# What CB1 cannabinoid receptor-interacting protein 1 asks of a nanobody

The target is CB1 cannabinoid receptor-interacting protein 1, from Daphnia.

Target sequence: MGSFRLTLSLHKEPDNKPVFCKVDGQRFAQPRTVKFLADSKYRVDVNIRPAKTVRGIAVMEKSLEVTDNSSKLEDENASSYSAQFQLDNLQPSKKGQRESVSLHVKVNTFTTTLQIKIYKANSTQHCDWGTTVHSIEYECHTDQQNNSIKIVKDTFR

Starting nanobody sequence: QVQLQESGGGLVQPGGSLRLSCAASGSISRIDEMGWYRQAPGKQREPVAISASSGHTVYAEPVKGRFTISRDNAQNKVYLQMNSLKPEDTAVYYCWLEDDDTNEISWGQGTQVTVSS

The predicted pose of the binder on its target:
């Protein structure tokens, strides 16, 4: 009752290429840094099991237009949503730094923060290689008293 | 501003081994990732292996289990131990690195590896 799994996937548009990460270890707040290319469009896919209604998706505090893909699933006990975003006007990450990107999925109040690095637009060959991020799985527990969500475990796949 | 020098290439029979070395010099601030790409005649350059300063490694599927990447952070060197070599491993092998403080990616001139059957 009080648990569900939320899986995020990120792909660069239009070629539908998965994102890649650097494994920074203990140099920064998070051990993994997701790589983004400046001035590029991305798609976030949210898959939830058991099925839940998503009322919205926001990235970097910007609400996104959500597409409900749940009817395309074979499993009626799962839901699927997607949204597109662009890293508009963001500069490549500064010298020796990592950025943070907030992601909100409005199924109650799911929130996560991704550690990222933004590469120059012409660095596609380097940005699009490394450790492939097929998905990020979040094991979540609901606190019915506070109507809140606690992420118990996150796993990069 | 960073120079990369590969060494250790050569001619080897199938089943043999080679160890590639790459040394970085010049204006180096903080090396994060170092690694190897290769380019066979008539083909696009393809990734081989990455070594992150954290110790994490990534291998391309064709070389997994046969190649081992390692690095010496004190000397800014990266190595590629290539075992059980096959004719399809024949290529020019390029060293590369990412300097995290300058956000620059540097490439070496390449070293030829030839596996003749």

Every structure and every binding effect described here is computed; none of it has been measured.

## D101Y

The starting design is the first incumbent. In its CDR3 loop, Asp101 rests against the target's Lys95. Suppose a mutation replaces that small acid with a large aromatic residue, D101Y. Can this candidate out-bind the incumbent?

No, it is predicted to tie, and the incumbent stays. Tyr101 makes only marginal contact with the target's Lys95 and Gly96. Elsewhere, the binder's Ser53 gains a hydrogen bond to the target's Arg27, while Trp96 no longer packs against Trp129, nor Glu98 against His126. Perhaps these small gains and losses simply cancel.

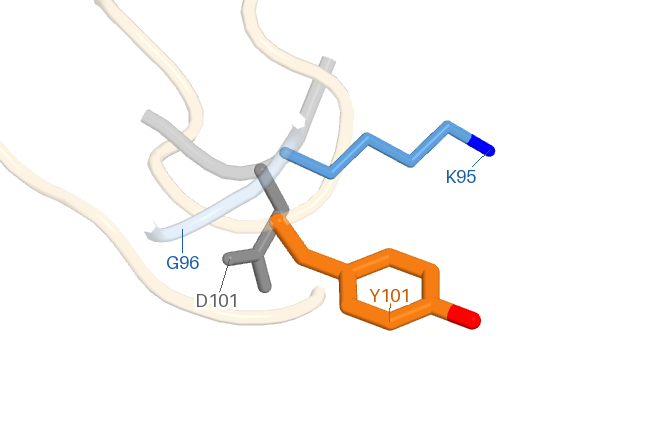
Close-up of D101Y near the target's Lys95 and Gly96, with the old side chain gray, the new one orange and the target's residues blue. In every panel, a dashed line is a polar contact in that particular model; a bond that most other predictions lack is treated as absent in the text.

## V58F

Val58, in CDR2, packs against the target's Gly130 and Thr131. The mutation V58F puts a much larger aromatic side chain there. What is the verdict: tighter, looser or the same?

Looser, and by a wide margin, according to the prediction. The incumbent stays. The model cannot place Phe58 with confidence, so there are no new contacts to interpret. One plausible inference is that this spot has no room for the extra bulk.

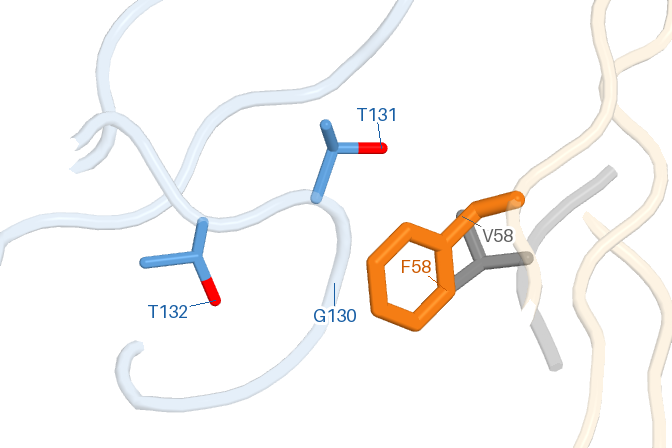
Close-up of V58F near the target's Gly130, Thr131 and Thr132.

## H56L

Also in CDR2, His56 packs on the target's Val23 and hydrogen-bonds to Thr131. H56L keeps a mid-sized side chain but removes its polar groups. Should it go into the affinity-maturation round?

It is optional: predicted binding seems unaffected, and the incumbent stays. Leu56 still packs on Val23, but the bond to Thr131 is gone and the whole pose shifts. The binder's Glu33 gives up its salt bridge with the target's Lys22 and hydrogen-bonds to the backbone of Val23 instead. Ile50 moves from Trp129 to Gly130, Pro47 also leaves Trp129, and the backbone of Ile105 bonds to His126. With so much rearranged, the tie can't be pinned on the leucine alone.

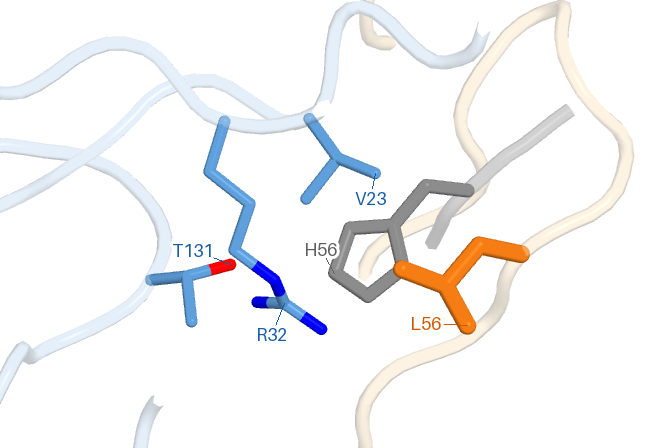
Close-up of H56L near the target's Val23, Arg32 and Thr131.

## N103L

Asn103, in CDR3, makes two hydrogen bonds through its side chain, one to the backbone of the target's Ser93 and one to Lys117. N103L offers a greasy side chain of similar size. Does that favour binding or disfavour it?

It disfavours it, the prediction says, and the incumbent stays. Leu103 packs on Ser93 but makes neither hydrogen bond. The likely reason is polarity: leucine's side chain cannot hydrogen-bond, and the contact it makes with a small polar serine seems poor compensation.

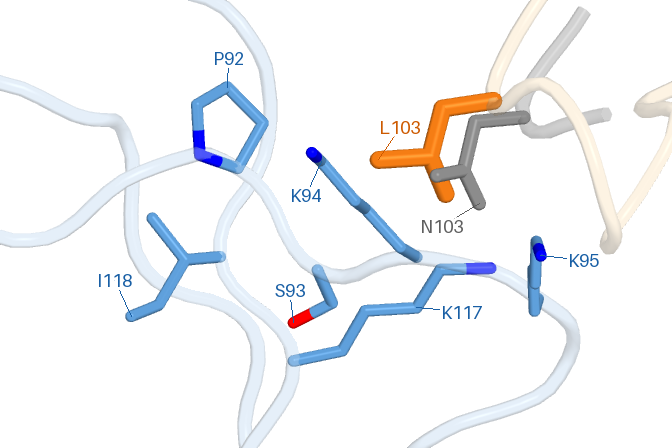
Close-up of N103L near the target's Pro92, Ser93, Lys94, Lys95, Lys117 and Ile118.

## D101I

Back to Asp101, which packs on the target's Lys95 in the incumbent. This time the mutation is D101I, a branched aliphatic residue in place of the acid. Can the candidate out-bind the running best?

No, it is expected only to match it, so the incumbent stays. Ile101 keeps the packing on Lys95 and adds a hydrogen bond between the two backbones. Ser53 bonds to the target's Arg27 and Val58 reaches Trp129, while Trp96 loses its contact with Trp129. On paper that looks like a modest net gain, yet the ranking does not reflect one, and the contacts don't say why.

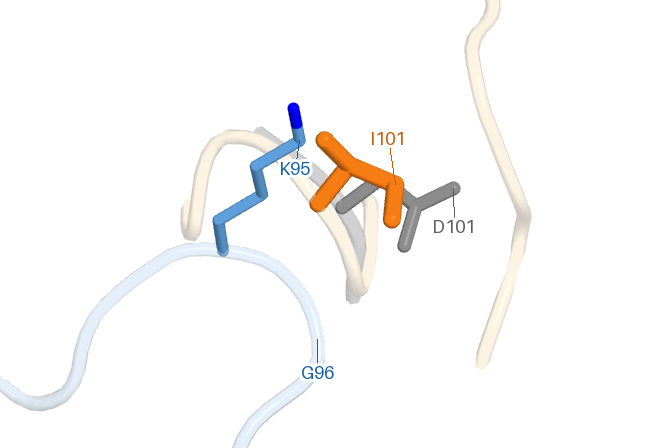
Close-up of D101I near the target's Lys95 and Gly96.

## D32W

Asp32, in CDR1, sits among positive charges. It forms salt bridges with the target's Lys22, Arg27 and Arg98, at the price of lying close to the target's acidic Asp24. D32W swaps the charge for a large aromatic ring. Tighter, looser or the same?

Looser, by the model's estimate, and the incumbent stays. No trustworthy placement emerges for Trp32, so its contacts can't be read. The inference rests on what is removed: tryptophan carries no negative charge with which to answer two arginines and a lysine.

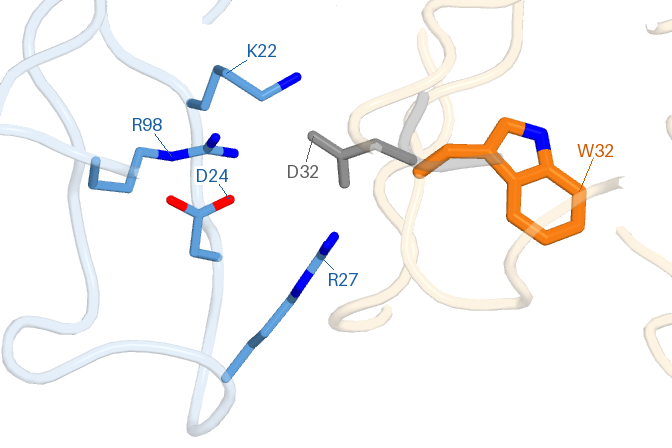
Close-up of D32W near the target's Lys22, Asp24, Arg27 and Arg98.

## I50A

Ile50, in CDR2, packs on the target's Trp129. I50A trims that side chain to a single methyl group. Does the mutation belong in the affinity-maturation round?

It is optional, since predicted binding appears unchanged; the incumbent stays. Ala50 still touches Trp129, and the binder's Val58 now packs there too, though Glu33 loses its salt bridge with the target's Lys22. Perhaps the neighbouring valine makes up for part of the lost surface.

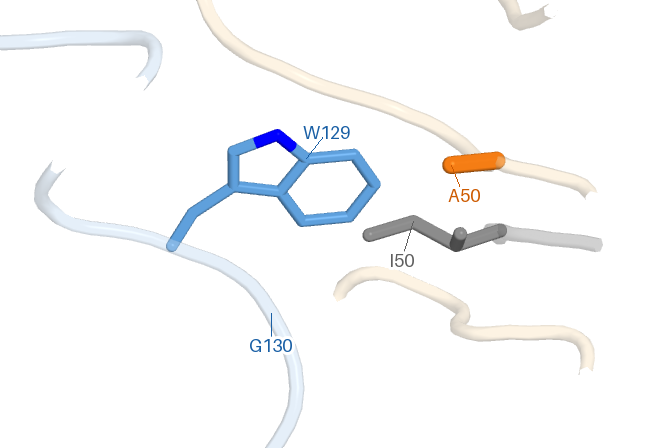
Close-up of I50A near the target's Trp129 and Gly130.

## S53L

Ser53, in CDR2, only grazes the target's Arg27. S53L replaces this small polar side chain with a larger, greasy one. Does that favour binding or disfavour it?

It is predicted to favour it, and S53L is carried forward into a new incumbent. Leu53 packs against Arg27, although the binder's Trp96 loses its contact with Trp129. Why would a greasy residue suit an arginine? Arginine's charge sits at the end of a long hydrocarbon chain, and leucine probably gains by covering more of that side chain than serine can.

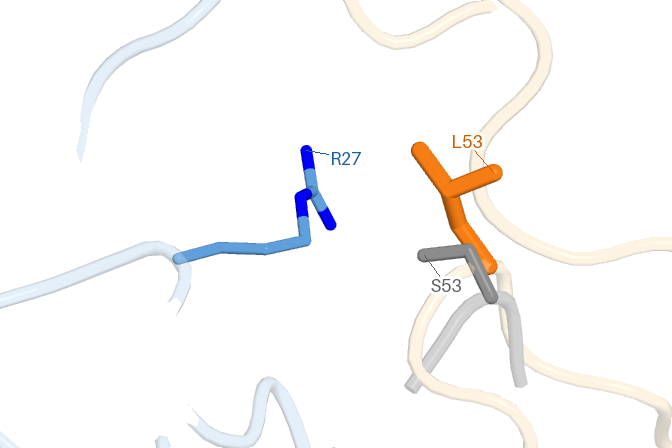
Close-up of S53L near the target's Arg27.

## W96L

In the new incumbent, Trp96 of CDR3 packs on the target's His126 alone. W96L gives up a large aromatic residue for a smaller aliphatic one. Can this candidate out-bind the running best?

Yes, the prediction says it can, and W96L joins S53L in the incumbent. Leu96 still packs on His126. The binder's Glu33 now packs on His126 as well and hydrogen-bonds to it, while Tyr37 loses its contact with Trp129. A reasonable inference is that the smaller side chain leaves more room around His126, which Glu33 can use.

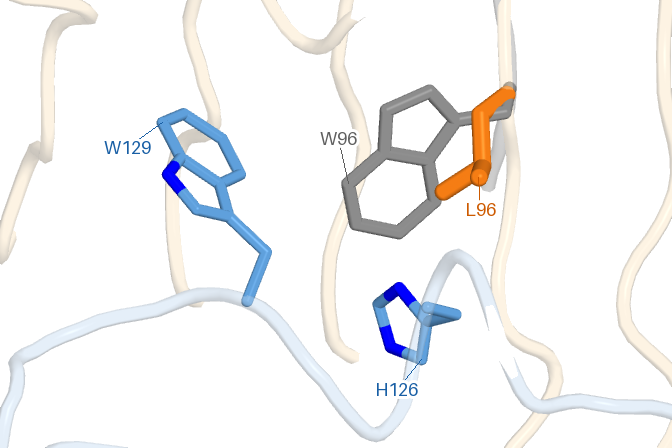
Close-up of W96L near the target's His126 and Trp129.

## A52S

Ala52, in CDR2, lies at the edge of the interface, just brushing the target's Val23. A52S adds one hydroxyl group. Is the result tighter, looser or the same?

The same, as far as the model can tell, and the incumbent stays. Ser52 brushes Val23 exactly as alanine does, and no other contact changes. The hydroxyl finds no partner on the target, which fits a mutation that makes no difference.

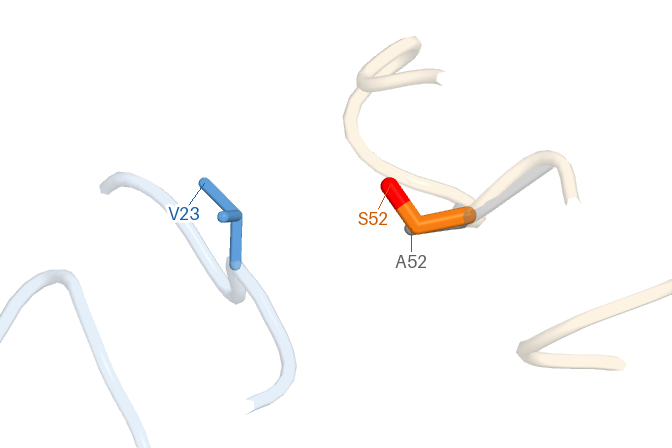
Close-up of A52S near the target's Val23.

## V58N

Val58 now packs on the target's Trp129 and Gly130. V58N is close to it in size but polar. Should it go into the affinity-maturation round?

No; it seems to undermine predicted binding, and the incumbent stays. Asn58 keeps both contacts and even adds a hydrogen bond to Thr131, while the binder's Glu33 no longer packs on the target's Lys22. So an extra hydrogen bond does not guarantee a better design. Perhaps a polar group pays too much to be buried against tryptophan.

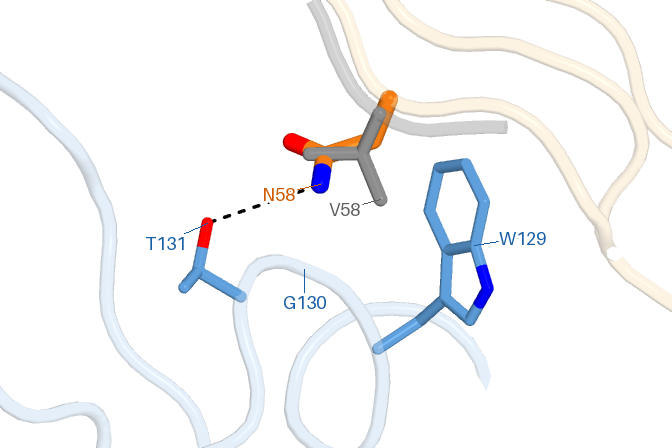
Close-up of V58N near the target's Trp129, Gly130 and Thr131.

## V58H

At the same valine, still packed on the target's Trp129 and Gly130, V58H brings a ring that is both larger and polar. Does this mutation favour binding or disfavour it?

It disfavours it strongly, in the model's view, and the incumbent stays. His58 leaves Trp129 and Gly130 and packs on Thr131 instead. The binder's Tyr37 picks up a contact with Trp129, evidently not enough to compensate. Size and polarity may both count against histidine here.

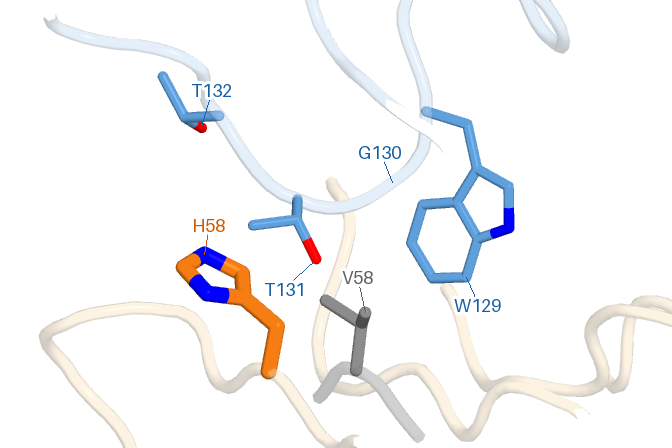
Close-up of V58H near the target's Trp129, Gly130, Thr131 and Thr132.

## E33S

In the incumbent, Glu33 of CDR1 is busy: it packs on the target's Lys22 and His126, forms a salt bridge with Lys35 and hydrogen-bonds to His126. E33S leaves a short, uncharged side chain. Can it out-bind the running best?

No, it is predicted to fall far short, and the incumbent stays. Ser33 hardly reaches Lys22, and the other contacts vanish. Serine is probably too short, and it has no charge to offer the lysines.

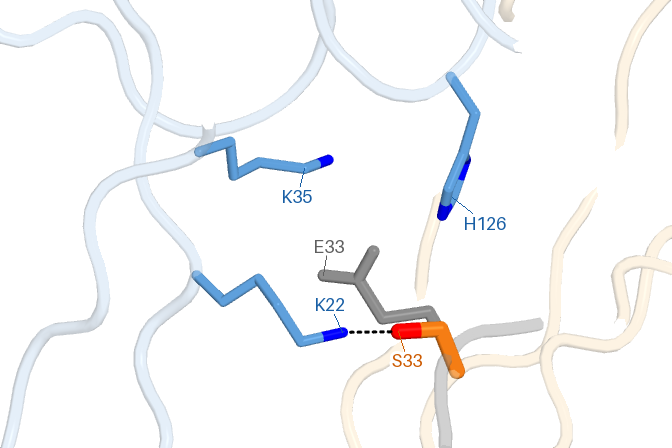
Close-up of E33S near the target's Lys22, Lys35 and His126.

## E33I

Would more bulk rescue the position? E33I replaces the same glutamate, with its same contacts to Lys22, Lys35 and His126, with a sizeable but greasy residue. Tighter, looser or the same?

Much looser, the prediction says, and the incumbent stays. The model settles on no reliable position for Ile33. Since isoleucine fills space yet can form neither a salt bridge nor a side-chain hydrogen bond, the likely inference is that the position needs glutamate's charge and polarity, not just its volume.

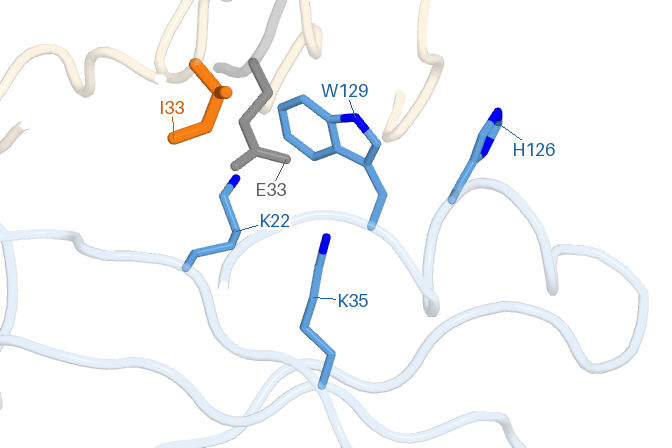
Close-up of E33I near the target's Lys22, Lys35, His126 and Trp129.

## D101Y again

One mutation returns in a new setting. With S53L and W96L in place, Asp101 barely meets the target's Lys95 and Gly96. Should D101Y now go into the affinity-maturation round?

Yes; it seems to boost predicted binding by a large margin, and it is carried forward. Tyr101 packs on Lys95, and their backbones hydrogen-bond. The binder's Arg30 turns from the like charge of Arg27 to bond with the backbone of Lys95, Asp100 packs on Gly96 but loses its salt bridge with Arg27, and the backbone of Thr102 bonds to Lys120. Tyrosine's larger surface probably helps now that it packs properly. Which earlier mutation makes the difference, if either does, remains untested.

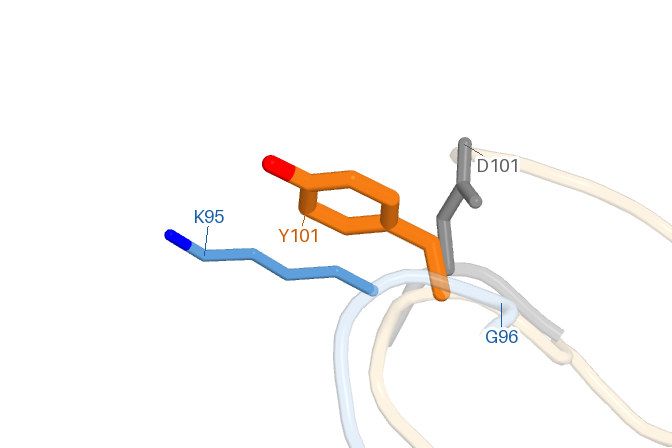
Close-up of D101Y near the target's Lys95 and Gly96.

## The final design

The overall best is the last incumbent, which carries S53L, W96L and D101Y. It is predicted to bind far better than the starting design.

Final nanobody sequence: QVQLQESGGGLVQPGGSLRLSCAASGSISRIDEMGWYRQAPGKQREPVAISALSGHTVYAEPVKGRFTISRDNAQNKVYLQMNSLKPEDTAVYYCLLEDDYTNEISWGQGTQVTVSS

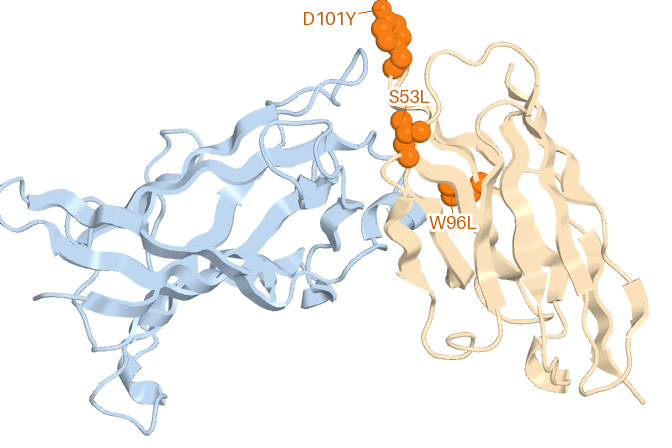
The whole final complex, with the target pale blue, the binder pale orange and the side chains that differ from the start shown as orange spheres.

## What this target wants from a binder

The predictions favor acids facing the target's basic patch. Glu33 is the clearest case, since both serine and isoleucine fail badly there, and Asp32 should not become tryptophan. Glu98 and Asp100 also form salt bridges with target lysines or arginines, but they are never varied, so their importance is only presumed.

Around Trp129 and Gly130, position 58 favors a compact, greasy valine; phenylalanine, asparagine and histidine all do worse. Position 50 is more forgiving, as alanine ties with isoleucine. At 103, asparagine's hydrogen-bonding side chain is favored over leucine.

Leucine is favored at 53, against Arg27, and at 96, against His126. Tyrosine at 101 is favored only with both of those in place; in the starting design, it and isoleucine merely tie. Positions 52 and 56 tolerate the single changes tried.

What should a designer avoid, then? Removing charge from position 33, adding bulk or polarity at 58, and assuming that a mutation that does nothing in one background will do nothing in the next.